Tuning a minibinder against an archaeal ZPR1-type zinc finger protein

How does a helical binder grip a site where strand backbone, hydrophobic side chains and positive charges lie close together? Each calls for different chemistry. The target is an archaeal zinc finger ZPR1-type domain-containing protein, possibly one domain of it, and the binder has 94 residues.

Target sequence: MPVRFNTCPHCDSKIIFEIENEDIDSKQYPAPVYIKCKSCNKVSTFYVDSLFRVSYKELEKKPGAIKTLETR

Starting binder: SEPERLAKIAKDAYDFLVEAKKDNDGKLTVKLAKDAVKAVADQNGKSLKEVVELAARGAKANGKSPDKMAEGLKKVVDGVDEEEAVEIFNKVLS

Modelled complex:
Amino acid sequence: MPVRFNTCPHCDSKIIFEIENEDIDSKQYPAPVYIKCKSCNKVSTFYVDSLFRVSYKELEKKPGAIKTLETR
Amino acid sequence: SEPERLAKIAKDAYDFLVEAKKDNDGKLTVKLAKDAVKAVADQNGKSLKEVVELAARGAKANGKSPDKMAEGLKKVVDGVDEEEAVEIFNKVLS
């Protein structure tokens, strides 16, 4: 499964993470996942579609995510 | 403006490749390079070919060879000469 490249909304660093099926609640898409940036240690909420592509992201730790993934 | 937007995309493309290299112990693989290029393309509504050219601009802005960057990434996107592509873009980014 490909890794995902994005930008941390807190510190603008380039981040890499990989999402597995077990990391999200697939009942409703886009599904939230918490991402902890390795550079600034802050957590944001990324929303992914069923192909684990990022639909949008938010600075705040929004409700609904079942897991926090640390960026690589 | 369009020139400023393209400059930002170019910088992001280059920076994703640098970050991908760091993520894999200093070695940018074909898979990581392709994933990075695809991510930039998807995030900016650009073709893979356009992103290769923008990454070359990003390389130039960072004191690296734009022609070698484009050569290596074009091979990755076209799915040809993968061993040579790895050598090219890892040398560019060294």
């Amino acid at each position: 499964m490909p890794v995902r490249f994005n930008t941390c909304p807190h510190c603008d660093s380039k981040i890499i993470f990989e999402i597995e099926n077990e990391d999200i609640d697939s009942k409703q898409y886009p599904a939230p996942v918490y991402i902890k940036c390795k550079s600034c240690n802050k957590v944001s909420t990324f929303y992914v579609d069923s192909l684990f592509r990022v639909s949008y992201k938010e600075l705040e730790k929004k409700p609904g995510a079942i897991k926090t993934l640390e960026t690589r | 403006s369009e020139p400023e937007r393209l400059a930002k995309i170019a910088k992001d493309a280059y920076d994703f490749l640098v970050e991908a290299k760091k993520d894999n112990d200093g070695k940018l693989t074909v898979k990581l390079a392709k994933d990075a290029v695809k991510a930039v393309a998807d995030q900016n509504g650009k073709s893979l070919k356009e992103v290769v050219e923008l990454a070359a601009r990003g390389a130039k802005a960072n004191g690296k060879s734009p022609d070698k960057m484009a050569e290596g990434l074009k091979k990755v996107v076209d799915g040809v000469d993968e061993e040579e592509a790895v050598e090219i873009f890892n040398k560019v980014l060294s």

At the start, binder helix 1 meets the target through D12, D15, F16, E19, A20 and D23, and helix 2 through D35, A36, A39 and Q43. Each mutant is made from the current lead and compared with it. All structures, and all verdicts on binding, are computed rather than measured.

1. Q: What does F16A do to predicted affinity? A: Lowers it sharply. Binder F16, on helix 1, rests against target F5, N6 and K14. With alanine there, no reliable binding arrangement emerges, probably because a methyl group cannot fill the space the ring leaves.

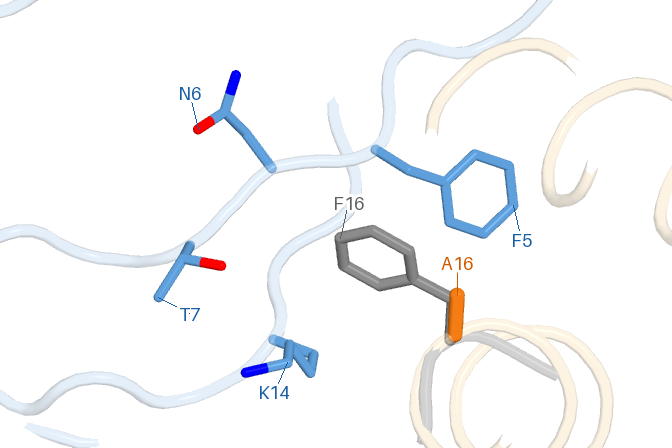
F16A laid onto the earlier pose, with the old side chain gray, the new one orange, and target F5, N6, T7 and K14 blue. Dashes in these pictures mark polar contacts in a single prediction; the discussion ignores those that don't recur across predictions.

2. Q: Should F16Q be avoided? A: Yes, predicted binding drops steeply. Glutamine is longer than alanine, yet this mutant also lacks a convincing fit. A polar amide seems a poor substitute for a flat hydrophobic face beside target F5 and K14.

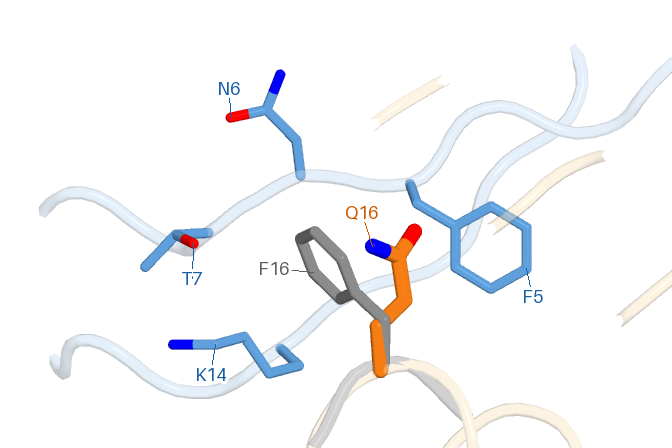
F16Q laid onto the earlier pose, near target F5, N6, T7 and K14.

3. Q: What's the modelled binding outcome of D42E? A: An improvement. Binder D42, on helix 2, has no lasting partner, whereas glutamate reaches target R53. The extra methylene plausibly brings the acid nearer this positive patch, though no salt bridge appears. This mutant becomes the current lead.

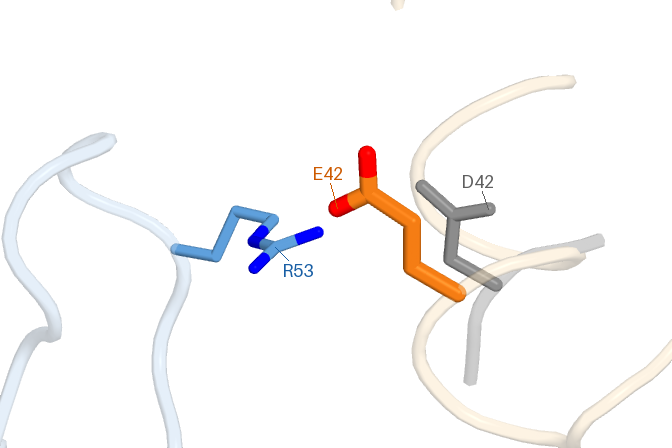
D42E beside target R53.

4. Q: Which direction does predicted affinity move with A39F? A: Downward. Binder A39, on helix 2, touches target F5. Phenylalanine adds target N6, but binder E19 loses target K14, and binder D35 loses both target P2 and its hydrogen bond to the target V3 backbone. The ring may nudge the helices out of place.

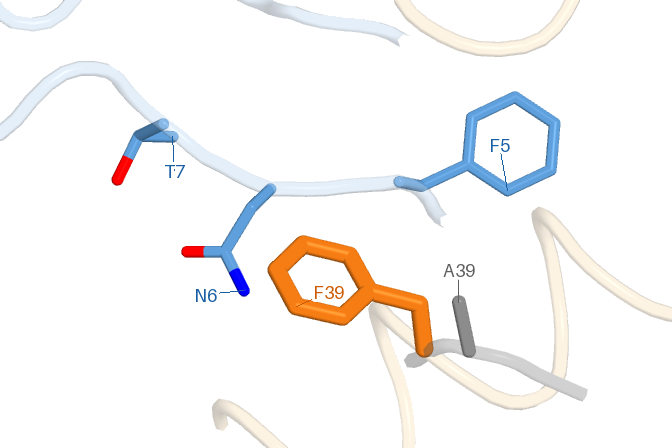
A39F beside target F5, N6 and T7.

5. Q: What does A36S do to computed affinity? A: Lowers it greatly. Binder A36, on helix 2, sits against target F5, and the serine mutant cannot be placed with confidence. A hydroxyl pressed against that ring would likely shed water without gaining a good hydrogen-bond partner.

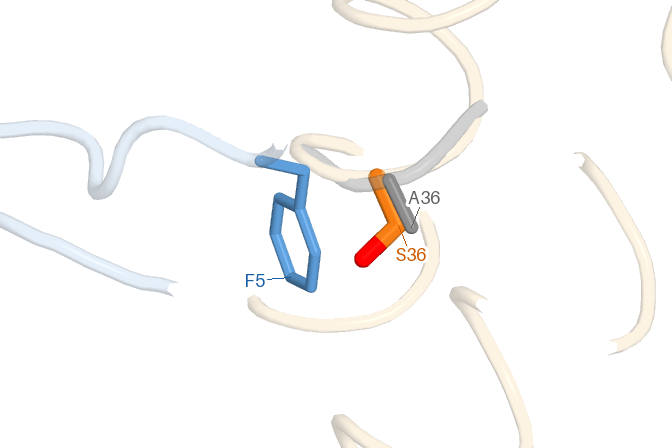
A36S laid onto the earlier pose, near target F5.

6. Q: Should D23E be avoided? A: Yes, modelled binding drops. Binder D23, on helix 1, touches target I16 and forms a salt bridge with target R72. Glutamate still touches both, but its bridge switches to target K38. The longer chain apparently steers the charge to a less useful spot.

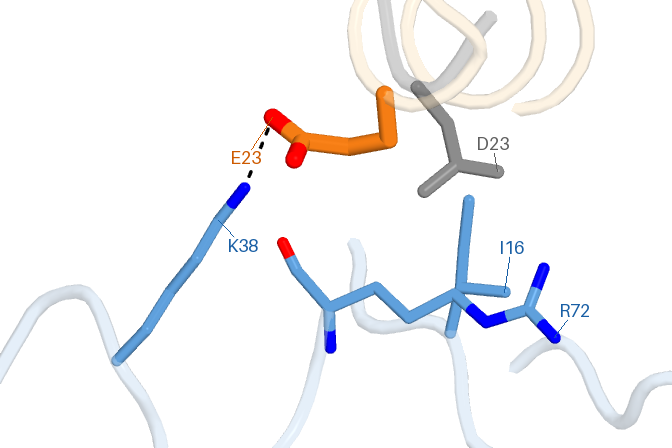
D23E among target I16, K38 and R72.

7. Q: What's the predicted binding outcome of F16R? A: A large reduction. The binder again has no dependable placement. Arginine removes the ring that meets target F5 and would put positive charge near target K14. Since alanine and glutamine also fare badly, losing the ring is the likeliest shared cause.

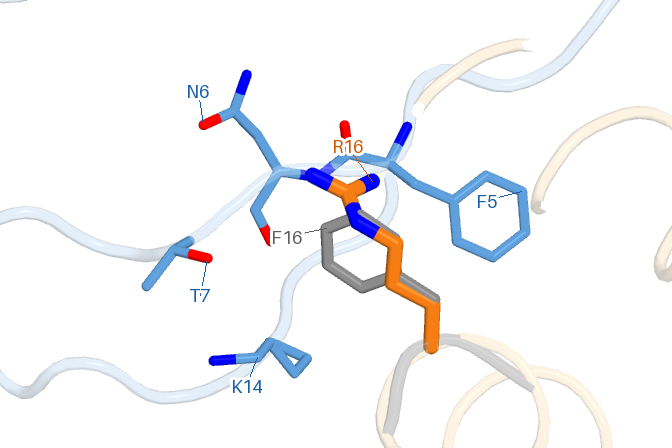
F16R laid onto the earlier pose, near target F5, N6, T7 and K14.

8. Q: Which way does computed affinity move with A39N? A: Upward. Where alanine only touches target F5, asparagine lies against target R4 and F5 and hydrogen-bonds to the backbone of target V3 and F5. An amide can both donate and accept, which suits an exposed strand edge. Binder E42 also gains a salt bridge with target R4, although binder K11 now sits near the like-charged target K14. The current lead now carries D42E and A39N.

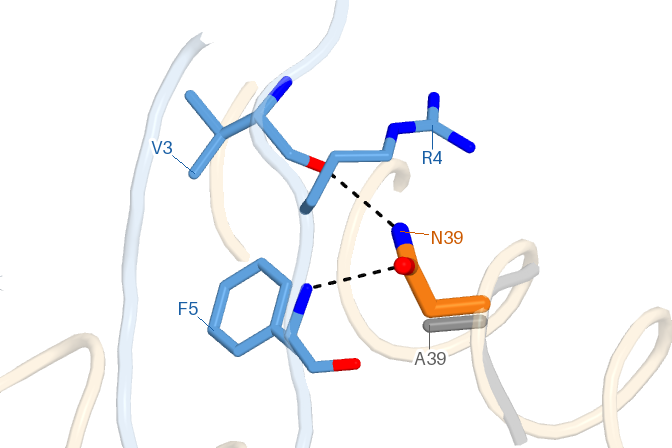
A39N beside target V3, R4 and F5.

9. Q: What does E42R do to expected affinity? A: Lowers it sharply. Binder E42 pairs with target R4 and leans on target R53. The mutant has no trustworthy docked position, presumably because those two arginines repel a third.

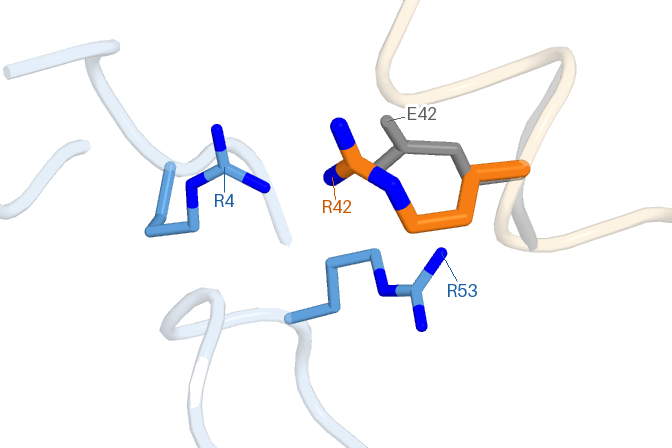
E42R laid onto the earlier pose, near target R4 and R53.

10. Q: Should N39T be avoided? A: Yes, predicted binding falls a long way, and no clear arrangement is found. Threonine is polar, but it is shorter and branches close to the backbone, so it probably cannot reproduce asparagine's bonds to target V3 and F5.

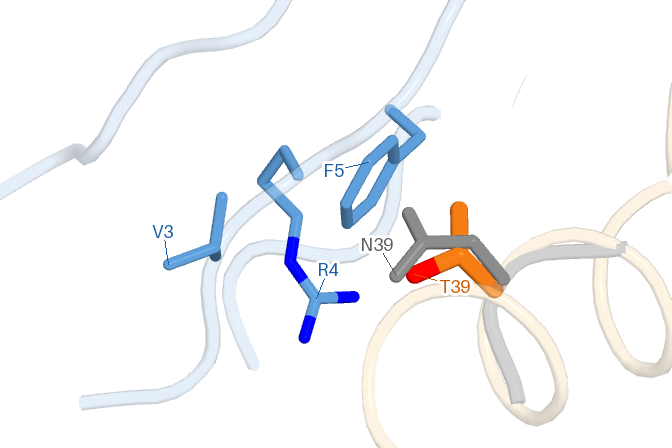
N39T laid onto the earlier pose, near target V3, R4 and F5.

11. Q: What's the computed binding outcome of Q43I? A: A reduction. Binder Q43, on helix 2, hydrogen-bonds to the target F5 backbone. Isoleucine's side chain cannot, and it only grazes target F5 and N6. A new contact between binder F16 and target T7 seems too little to compensate.

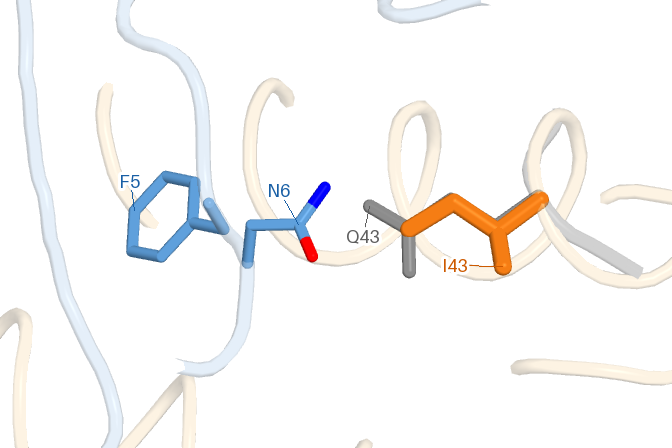
Q43I beside target F5 and N6.

12. Q: Which direction does modelled affinity move with D23V? A: Upward. Valine gives up target I16 and the salt bridge with target R72, but stays against R72 and hydrogen-bonds to it through its own backbone. Binder N24 also gains a hydrogen bond to that arginine, while binder D35 loses its bond to target V3. The new hold on R72 may outweigh the losses. D23V joins the current lead.

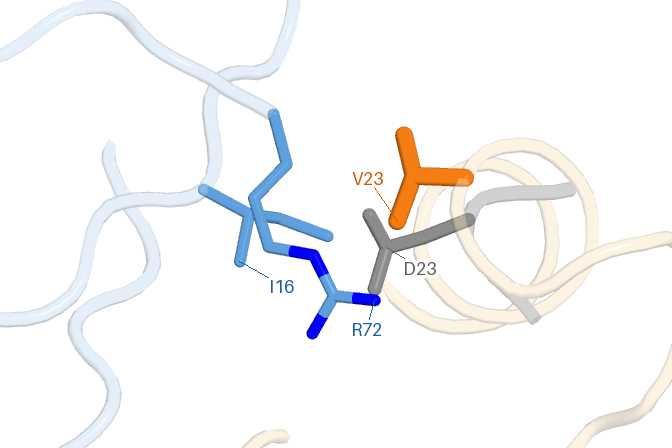
D23V beside target I16 and R72.

13. Q: What does V23Y do to predicted affinity? A: Lowers it greatly. Tyrosine touches target I16, E18 and R72 and hydrogen-bonds to E18. Elsewhere, binder K31 and D35 bond to the backbone of target M1 and V3 respectively, and binder L32 meets target V3. However, binder positions 23 and 24 both lose their hydrogen bonds to target R72, which may matter more than all these additions.

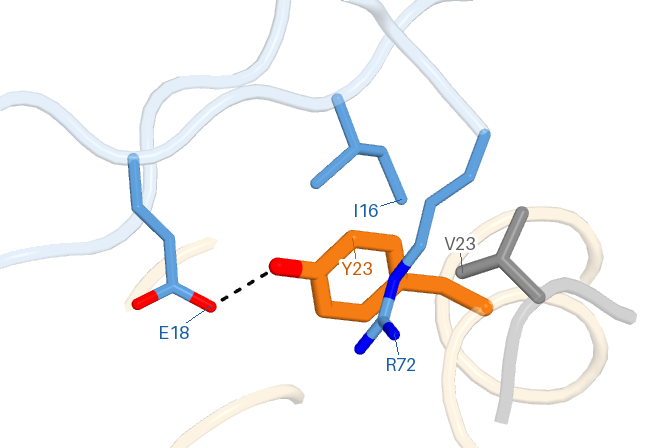
V23Y among target I16, E18 and R72.

14. Q: Should N39H be avoided? A: Yes, computed binding drops steeply. Histidine keeps the bond to the target F5 backbone but not to V3, and touches target N6 in place of R4. Binder L32 gains target F5, but binder D35 loses target V3, and binder E42 loses target R4 and R53. The ring seems to displace helix 2.

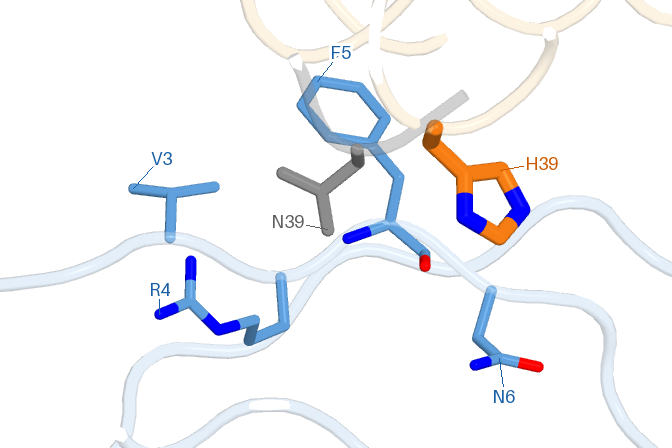
N39H beside target V3, R4, F5 and N6.

15. Q: What's the expected binding outcome of E19Y? A: A large reduction. On helix 1, tyrosine keeps glutamate's contacts with target K14 and I16 and adds a bond to the target R72 backbone. Binder K31, L32 and D35 gain the same contacts as with V23Y, while binder D12 stops resting against target K14 and binder N24 loses its bond to target R72. The binder may shift similarly in both mutants, though the contacts don't fully explain so large a drop.

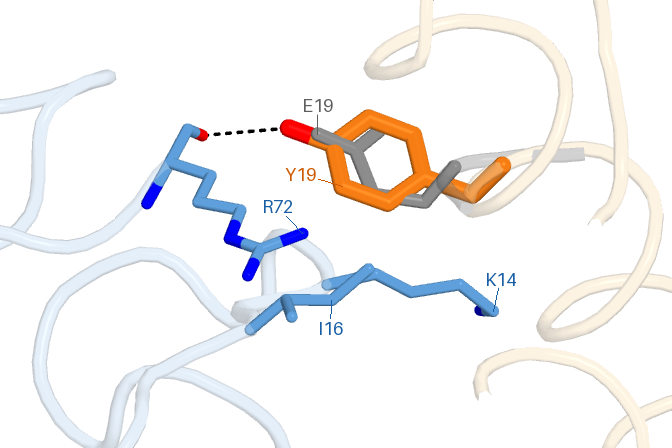
E19Y among target K14, I16 and R72.

16. Q: Which way does predicted affinity move with N24R? A: Downward. Binder N24, in a loop, hydrogen-bonds to target R72, whereas arginine finds no stable partner, perhaps because the like charges repel. Binder V23 picks up target I16, but binder D12 no longer nestles against target K14.

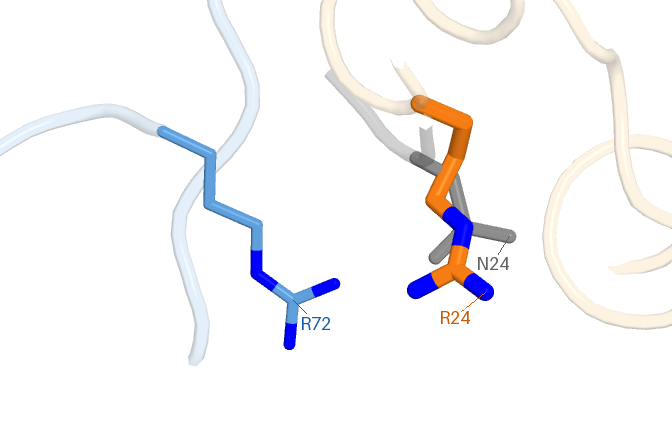
N24R near target R72.

The best design overall is mutant 12, which combines D42E, A39N and D23V. It is predicted to bind far better than the start, and its interface is modelled with confidence.

Final binder: SEPERLAKIAKDAYDFLVEAKKVNDGKLTVKLAKDAVKNVAEQNGKSLKEVVELAARGAKANGKSPDKMAEGLKKVVDGVDEEEAVEIFNKVLS

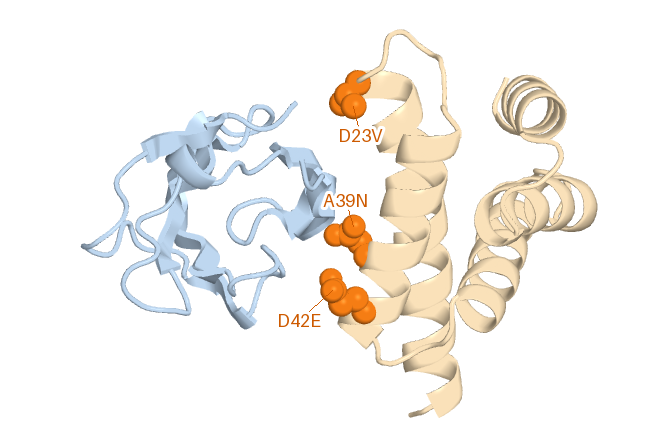
The final complex, with the target pale blue, the binder pale orange, and the side chains changed from the start as orange spheres.

What does this target want? The predictions favor a close nonpolar fit around target F5, with an aromatic ring at binder position 16 and alanine at 36; binder A20 also lines this spot but is untested. Along the target strand they favor amides that bond to backbone, namely asparagine at binder 39 and glutamine at 43. They also favor glutamate at binder 42, facing target R4 and R53, and valine at binder 23 with asparagine at 24 to hold target R72. Binder D12, D15 and E19 supply acidic side chains around target K14, though only E19 is varied here.

The predictions argue against losing the ring at binder 16, adding a hydroxyl at 36, replacing the amides at 39 and 43, setting arginine opposite target arginines, and placing rings at binder 19, 23 or 39, even when those rings make new contacts.